# Mutating a minibinder against a Novosphingobium DUF4286 family protein

The target is a DUF4286 family protein from Novosphingobium sp.

Target sequence: MAKYVMVVPTAPTRGQDDDYNAWYDNVHVGEVCSIPGINSCRRFEAAPDSSPNDPPSPYLAIYEIETDDVDSVVAELSRQAGAGEMNMSPALDLEQARMWVYRQR

Starting binder: SNDLSDKELLKLFKEAKSAFKKGDKKDAKDQKKIIKALQKFMSQVYKQGRDPEEFVENHSDDPGDVRLLMYLAP

In silico complex, binder last:
């Protein structure tokens, strides 16, 4: 098995910060981490005053992944979201959301 | 059968595109409409045992159409 991180900058829709954070913390992390291979998540707020480059978003989630097939893990996440098996809150600004996958050396 | 035809599936996809194009992406109510329209399309394709990304690639030369599906799973 190889280890990866999935790096997910996100932002709330206008004025929905409290709903967005409550949903992310209480619902979304648990649903994503239920996917086999996604083991944990840590959430962060941007520190723009301490950042030489502007952070891409006000919030960041980092998921730890261990798998023999990372493409299948990402595909299952996409399938659950599209099939309606995942609670996709309208408080999440999907246009600002990004996802990068990095493999641990 | 109860399965939607490819013409009917393509109509659902075009409705999702329209919702995405018309909506204010920073507005929660518009995001809800976009999510609902995308899921309506994608769930029907999955019910047929098919891949929504492959369906869109077979019916469109616009790479933005495939990227629209990724909107739900960034």
């Amino acid at each position: 098995m190889a280890k990866y991180v999935m790096v997910v900058p996100t932002a709330p829709t206008r004025g929905q910060d409290d709903d967005y954070n409550a949903w992310y913390d209480n619902v979304h992390v648990g649903e994503v981490c239920s996917i086999p291979g996604i083991n944990s998540c840590r959430r962060f707020e941007a520190a723009p005053d301490s950042s030489p480059n502007d952070p891409p978003s006000p919030y960041l989630a980092i998921y730890e992944i261990e798998t023999d097939d990372v493409d299948s893990v990402v595909a299952e996440l996409s399938r659950q979201a599209g099939a309606g098996e995942m609670n996709m809150s309208p408080a999440l600004d999907l246009e600002q959301a990004r996802m990068w996958v990095y493999r641990q050396r | 059968s109860n399965d939607l035809s490819d013409k009917e599936l393509l109509k659902l996809f075009k409705e999702a595109k329209s919702a995405f194009k018309k909506g204010d992406k920073k507005d929660a109510k518009d995001q809800k409409k976009i999510i609902k329209a995308l899921q309506k399309f994608m769930s029907q394709v999955y019910k047929q045992g098919r891949d929504p990304e492959e369906f869109v690639e077979n019916h469109s030369d616009d790479p933005g159409d495939v990227r629209l599906l990724m909107y739900l799973a960034p």

Every structure and binding outcome here is computed, and none comes from an experiment.

## 1. Asp27Glu

If we introduce Asp27Glu into the starting binder, does binding go down?

Prediction: Yes, it drops. The binder's loop residue Asp27 only grazes the target's Thr13 and Arg14, while the longer glutamate forms a salt bridge with that arginine. This looks favorable, so the contacts do not explain the loss. The starting design remains the running best.

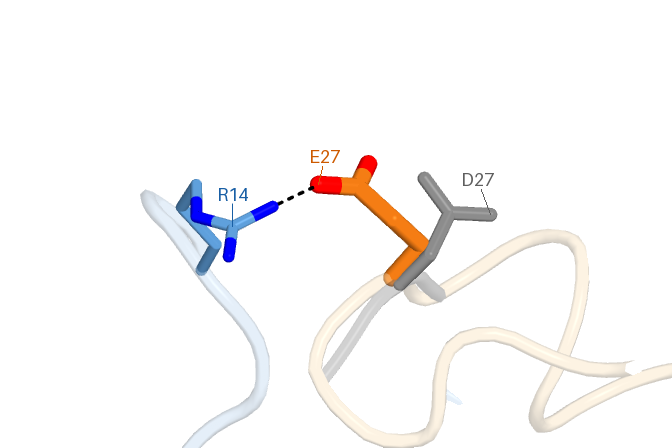
Asp27Glu beside the target's Arg14, with the old side chain in gray, the new one in orange and target residues in blue. These views use one predicted model apiece and draw its polar contacts as dashes; the text follows the consensus of the predictions, so the two can differ.

## 2. Lys32Glu + Ile35Leu

Is the Lys32Glu + Ile35Leu mutant a stronger binder?

Prediction: No, it is weaker. Both positions lie in the binder's second helix and keep their partners, the target's Pro90 and Met88 respectively. The reversed charge or the altered branching could be responsible, but we cannot separate them. Neither is kept.

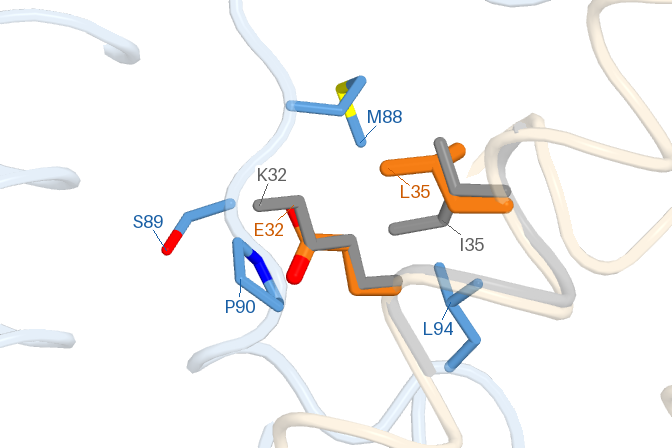
Lys32Glu + Ile35Leu with the target's Met88, Ser89, Pro90 and Leu94.

## 3. Lys25Arg + Gln39Glu + Pro74Ala

How should Lys25Arg + Gln39Glu + Pro74Ala fare relative to the running best?

Prediction: Binding is likely to be severely impaired. Beforehand, the binder's Lys25 rests against target Glu95, Gln39 hydrogen-bonds to the backbone of target Ala81, and the terminal Pro74 makes only glancing contact. The mutant cannot be placed reliably and is discarded. One suspect is glutamate, which normally cannot donate a hydrogen bond as glutamine does.

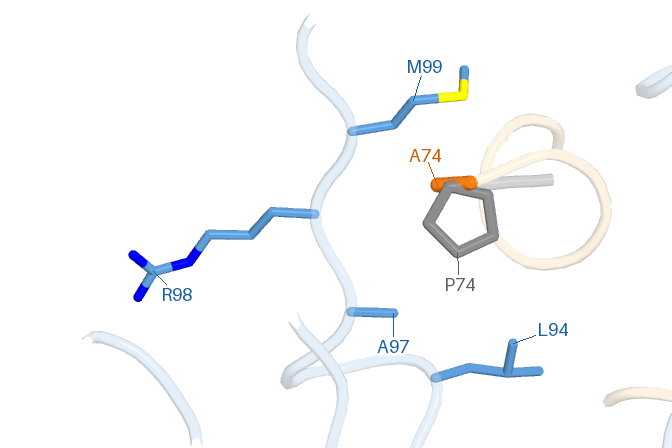
Pro74Ala, laid onto the earlier design's pose, with the target's Leu94, Ala97, Arg98 and Met99.

## 4. Lys26Ser + Gln31Ser + Met42Gln

Would Lys26Ser + Gln31Ser + Met42Gln bind less well than the running best?

Prediction: No, it would bind better, and it becomes the running best. In the binder's loop, Ser26 keeps the backbone hydrogen bond to target Arg14, though not the packing, and trades a salt bridge with target Asp93 for a hydrogen bond. In the second helix, Ser31 lets go of target Thr13 but still touches Pro90 and bonds to the Leu92 backbone. Gln42, like the methionine, lies against target Gly82.

The binder's Ile34 also gains contact with target Leu94. Smaller side chains may let the helix settle more closely, although no single mutation can claim the gain.

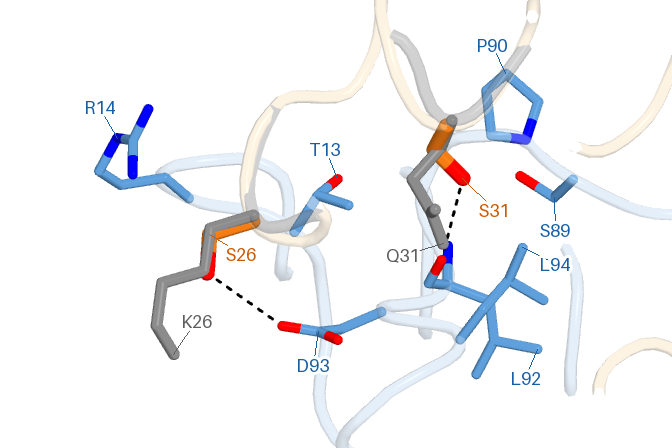
Gln31Ser and Lys26Ser among target residues including Thr13, Arg14, Pro90, Leu92 and Asp93.

## 5. Ala73Val + Pro74Val

Is Ala73Val + Pro74Val a stronger binder than the running best?

Prediction: Yes, stronger, and both valines are carried forward. At the binder's tail, Val73 adds target Leu77 to alanine's contact with Ser78. Pro74, by now resting on target Leu92 and Ala97, gives way to a valine that packs against the target's Val8, Thr10 and His28. Its backbone keeps a hydrogen bond to His28 and adds bonds to target Tyr24 and Tyr63.

Branched hydrophobic side chains plausibly fill this site better, and removing the proline ring frees the backbone. Elsewhere, binder Phe20 meets target Glu95, and binder Ser26 packs against target Arg14.

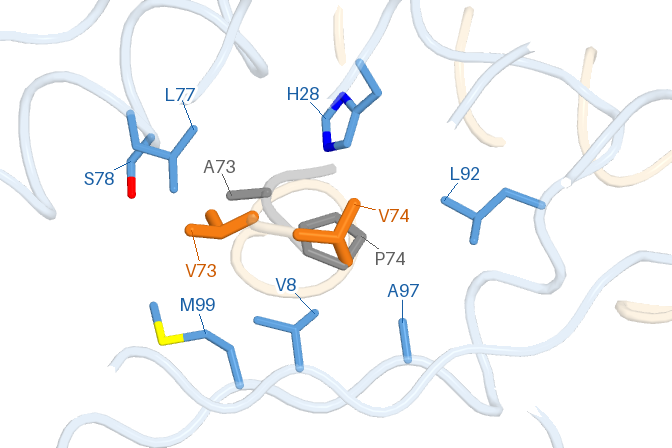
Ala73Val + Pro74Val among target residues including Val8, His28, Leu77 and Ser78.

## 6. Lys32Arg

What does Lys32Arg do to the strength of the complex?

Prediction: It weakens it greatly and is dropped. Arginine keeps both the positive charge and the contact with target Pro90, while binder Ser26 stops packing against target Arg14. The bulkier guanidinium group may disturb the fit, but so small a change in contacts hardly explains so large a loss.

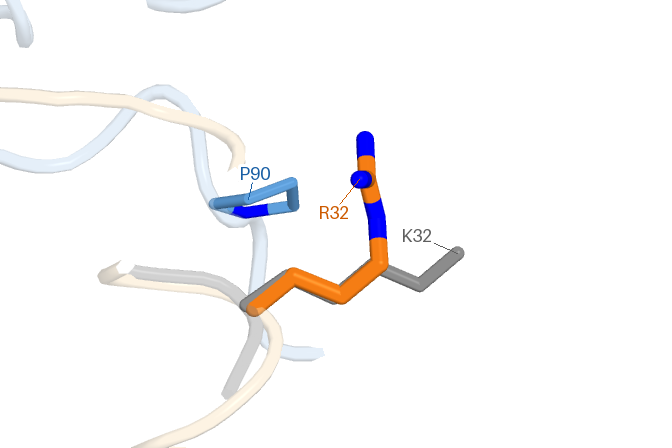
Lys32Arg beside the target's Pro90.

## 7. Gln39Thr + Ser43Pro + Leu72Ala

So if we introduce Gln39Thr + Ser43Pro + Leu72Ala, does binding go down?

Prediction: Yes, it drops sharply, with no dependable pose, and the running best stands. The original residues meet the end of a target helix, Gln39 and Leu72 at Ala81 and Ser43 at Ala83. Threonine and alanine may be too short to reach, and proline tends to break a helix such as the binder's second. Any of these could contribute.

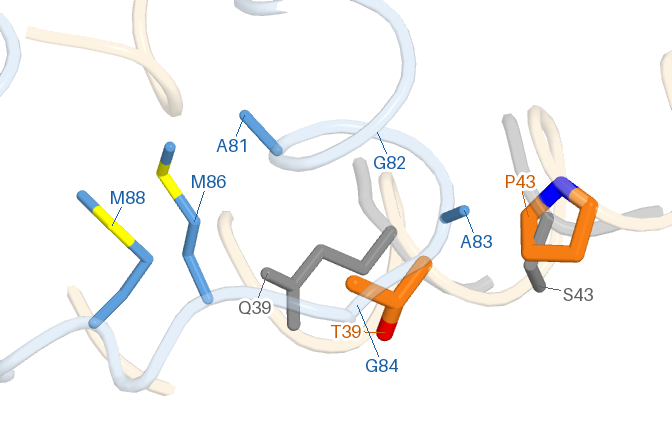
Gln39Thr and Ser43Pro near target residues including Ala81, Gly82 and Ala83.

## 8. Tyr71Lys

Is the Tyr71Lys mutant a stronger binder?

Prediction: Yes, stronger, and it becomes the running best. In the binder's fourth helix, Tyr71 lies against the target's Leu94 and Glu95. Lysine still packs on Leu94 and adds hydrogen bonds to the backbone of target Leu94, Glu95 and Ala97. An amino group on a flexible chain suits a loop's exposed carbonyl oxygens, which probably explains the gain.

Nearby, binder Phe20 picks up target Leu94 as binder Ile35 loses it, and binder Leu72 reaches target Met88.

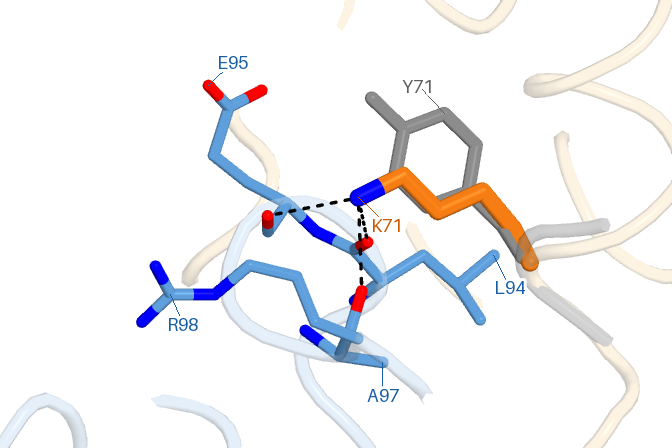
Tyr71Lys with the target's Leu94, Glu95, Ala97 and Arg98.

## 9. Ala28Met + Ile34Met + Gln39Tyr

What should we expect of Ala28Met + Ile34Met + Gln39Tyr relative to the running best?

Prediction: Binding is likely to be far poorer, and none of these is kept. The original second-helix residues meet the target's Gln16, Leu94 and Ala81 backbone, respectively. Longer or bulkier replacements might crowd this face, but without a trustworthy pose we cannot locate the trouble.

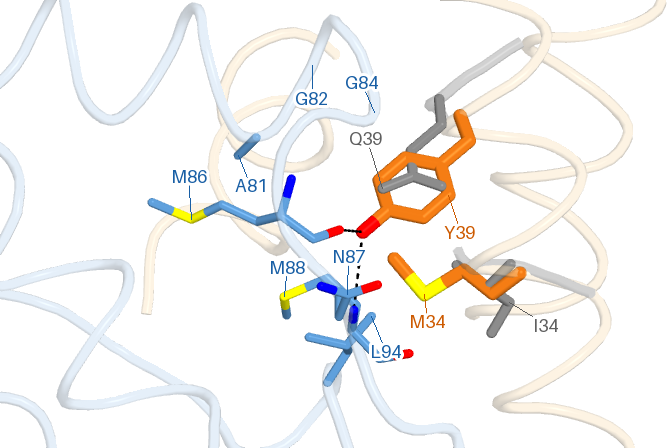
Gln39Tyr and Ile34Met near target residues including Ala81, Met88 and Leu94.

## 10. Ile35Lys + Gln39Met

Would Ile35Lys + Gln39Met bind less well than the running best?

Prediction: Yes, much less well, and it is set aside. Again no convincing pose emerges. Lysine puts a charge where isoleucine covers the target's hydrophobic Met88, and methionine lacks the amide with which glutamine can bond to the backbone of target Ala81. Either could be costly.

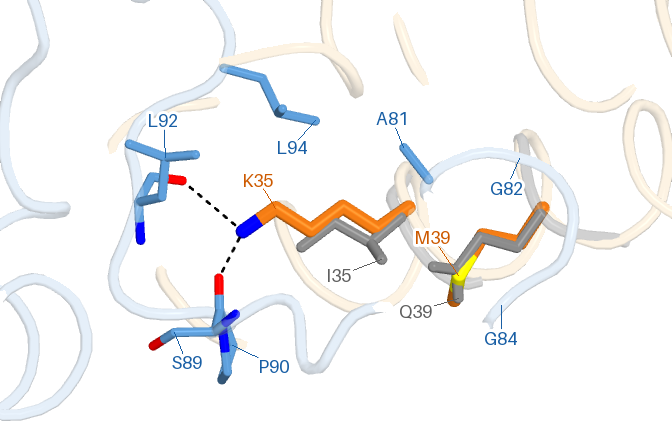
Ile35Lys + Gln39Met near target residues including Ala81, Pro90 and Leu94.

## 11. Asp27Asn + Leu72Phe

Is Asp27Asn + Leu72Phe a stronger binder than the running best?

Prediction: No, weaker, so neither is adopted. Asn27, like the aspartate, only brushes the target's Thr13 and Arg14. Phe72 keeps leucine's contacts with target Ala81 and Met88 and extends to Gly82 and Leu94, while binder Val73 gains target Met99. The added packing leaves the loss unexplained, and either mutation may be responsible.

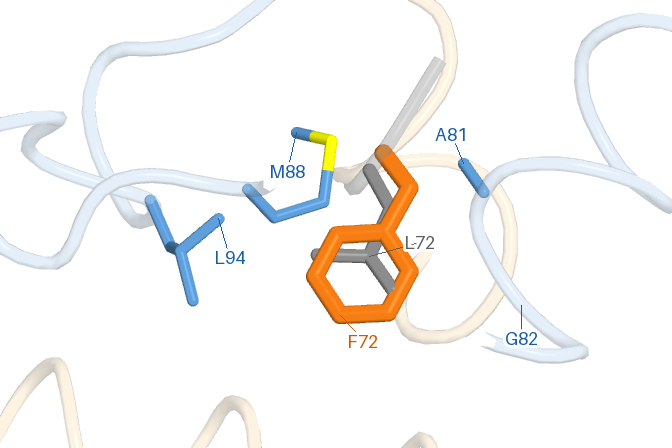
Leu72Phe with the target's Ala81, Gly82, Met88 and Leu94.

## 12. Ala28Glu

What does Ala28Glu do to the strength of the complex?

Prediction: Nothing notable, so alanine stays. This second-helix position exchanges contact with target Gln16 for contact with target Pro90, and brings a negative charge close to target Asp19. The new packing may offset the repulsion, or the position may simply matter little.

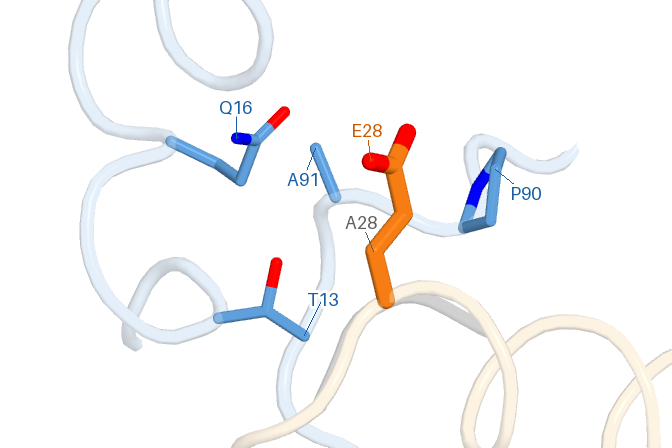
Ala28Glu with the target's Thr13, Gln16, Pro90 and Ala91.

## 13. Lys32Gln

If we introduce Lys32Gln, does binding go down?

Prediction: No, it holds steady, and the running best is unchanged. Glutamine lies against target Pro90 as lysine does, while binder Ala28 gains Pro90 and binder Gln39 gains target Gly82. A positive charge therefore seems unnecessary here, and, recalling arginine, not sufficient either.

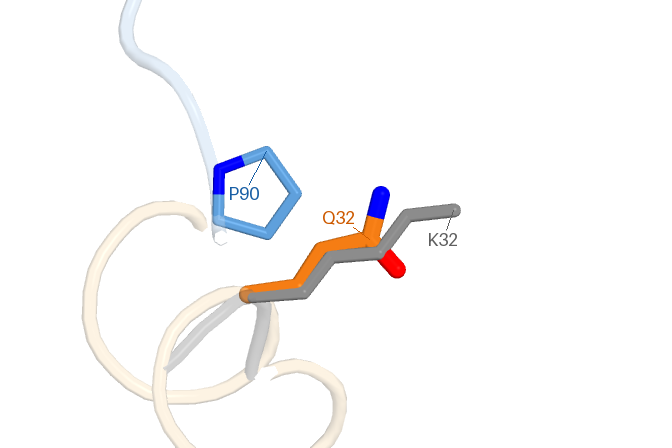
Lys32Gln beside the target's Pro90.

## 14. Ala28Gln

Is the Ala28Gln mutant a stronger binder?

Prediction: No, it binds about as well and is not retained. Glutamine keeps target Gln16 and adds Pro90, and binder Ser26 gains a further hydrogen bond to the backbone of target Arg14. Together with the glutamate result, this suggests room for a longer polar side chain but little reward for one.

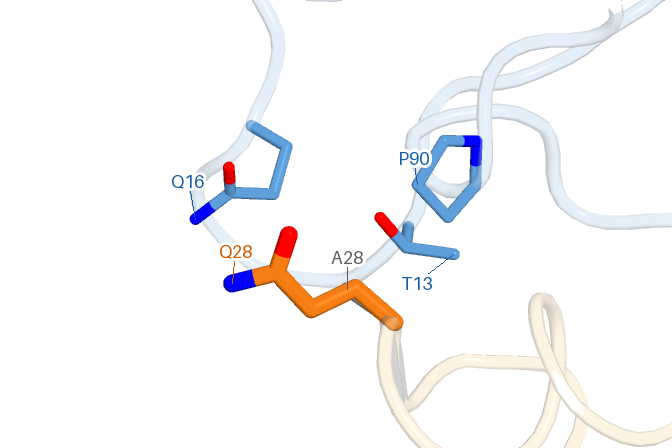
Ala28Gln with the target's Thr13, Gln16 and Pro90.

## 15. Gly64Lys + Met70Ser + Lys71Arg

How should Gly64Lys + Met70Ser + Lys71Arg compare with the running best?

Prediction: Binding is likely to be comparable, so the running best stays. In the binder's fourth helix, position 64 has no lasting target contact either way, and Ser70 gives up methionine's faint touch on the target's Val74 and Ser78. Arg71 still engages target Leu94 and Glu95 but loses the bond to the Ala97 backbone. New packing by binder Ala28, Ile35 and Gln39 on target Pro90, Leu94 and Gly84, respectively, may compensate.

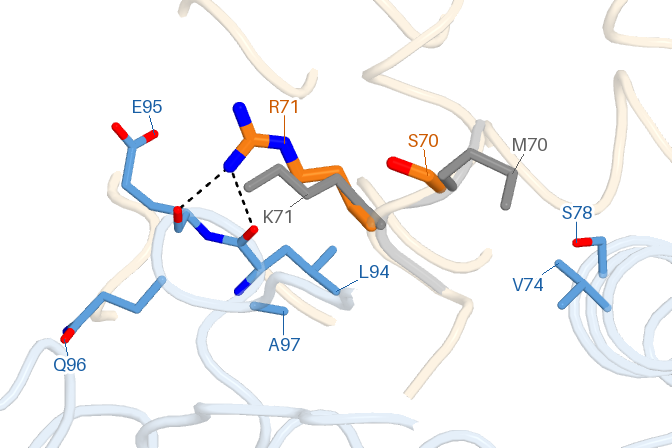
Lys71Arg and Met70Ser near target residues including Val74, Ser78, Leu94, Glu95 and Ala97.

## 16. Tyr46Asp + Lys71Arg + Leu72Phe

Would Tyr46Asp + Lys71Arg + Leu72Phe bind less well than the running best?

Prediction: Yes, far less well, and it is discarded. The binder's Tyr46 covers target Arg79 and Ala83, whereas the short aspartate makes no stable contact. Arg71 now forms a salt bridge with target Glu95 in place of lysine's backbone bonds, and Phe72 keeps target Ala81 and Met88.

Binder Val74 gains target Ala97, but hydrogen bonds vanish from binder Ser31, Gln39 and Val74 to target Pro90, Ala81 and Tyr63, respectively. Losing the aromatic ring may loosen the whole interface, although that mutation is never tested alone.

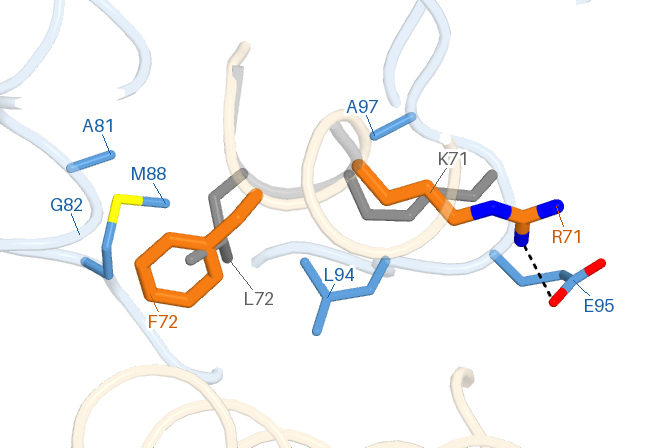
Lys71Arg and Leu72Phe among target residues including Ala81, Met88, Leu94 and Glu95.

## 17. Asp27Gln + Leu72Ile

Is Asp27Gln + Leu72Ile a stronger binder than the running best?

Prediction: No, weaker, and neither is kept. Gln27 still only skims the target's Thr13 and Arg14, while Ile72 holds target Ala81 but swaps Met88 for Leu94. Binder Asp24 loses its salt bridge with target Arg14, and binder Ala28 shifts from target Gln16 to Pro90. Every replacement of Asp27 accompanies a predicted loss, so it may help shape the binder's loop.

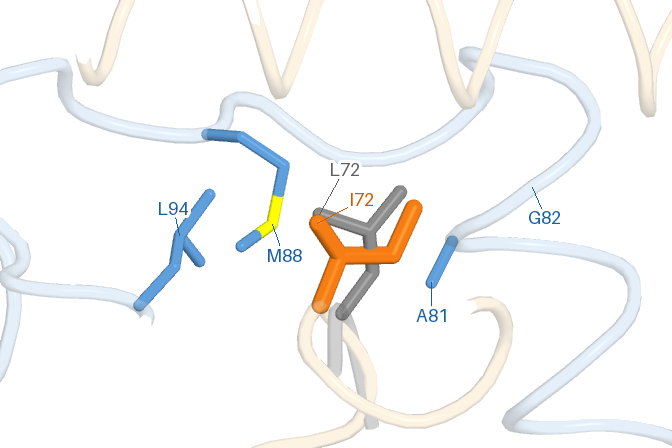
Leu72Ile with the target's Ala81, Gly82, Met88 and Leu94.

## What does this target want?

The overall best is mutant 8, carrying Lys26Ser + Gln31Ser + Met42Gln + Tyr71Lys + Ala73Val + Pro74Val. It has a confidently modelled interface and is predicted to bind far better than the start.

Final binder: SNDLSDKELLKLFKEAKSAFKKGDKSDAKDSKKIIKALQKFQSQVYKQGRDPEEFVENHSDDPGDVRLLMKLVV

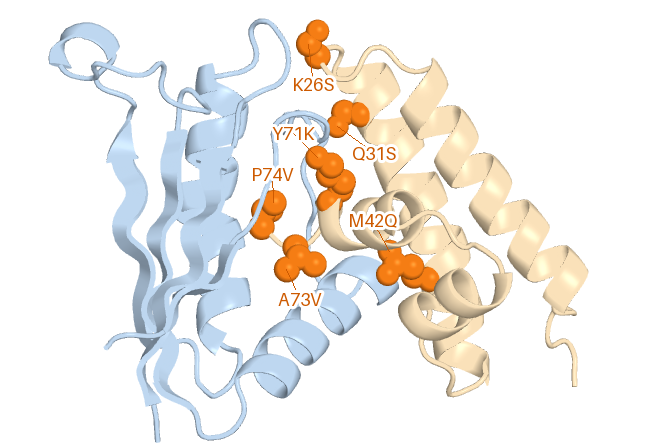
The final complex, with the target in pale blue, the binder in pale orange and the side chains that differ from the start as orange spheres.

The predictions favor hydrophobic packing combined with hydrogen bonds to the target's backbone. At the binder's tail, they favor valines at 73 and 74, reaching the target's Leu77, Val8 and His28. Lysine at 71, the only gain traced to a single mutation, suits the backbone of target Leu94, Glu95 and Ala97. Binder Leu72 and Ile35 cover target Met88, while Phe20 and Ile34 cover target Leu94.

They also favor small polar serines at binder positions 26 and 31, facing the target's Arg14 and Pro90 loops and introduced together with Gln42. Binder Asp24 supplies a salt bridge to target Arg14. Gln39 and Tyr46, which hold the target's helix around Ala81, look worth preserving. Every mutant replacing Gln39 loses its reliable pose, though always with other mutations present.

Binder position 28 tolerates glutamate or glutamine, and position 32 tolerates glutamine. The predictions argue against arginine at 32 and against replacing Asp27, and more tentatively against a charge at 35, proline at 43 or any departure from Leu72. An extra salt bridge or wider packing does not by itself bring stronger predicted binding.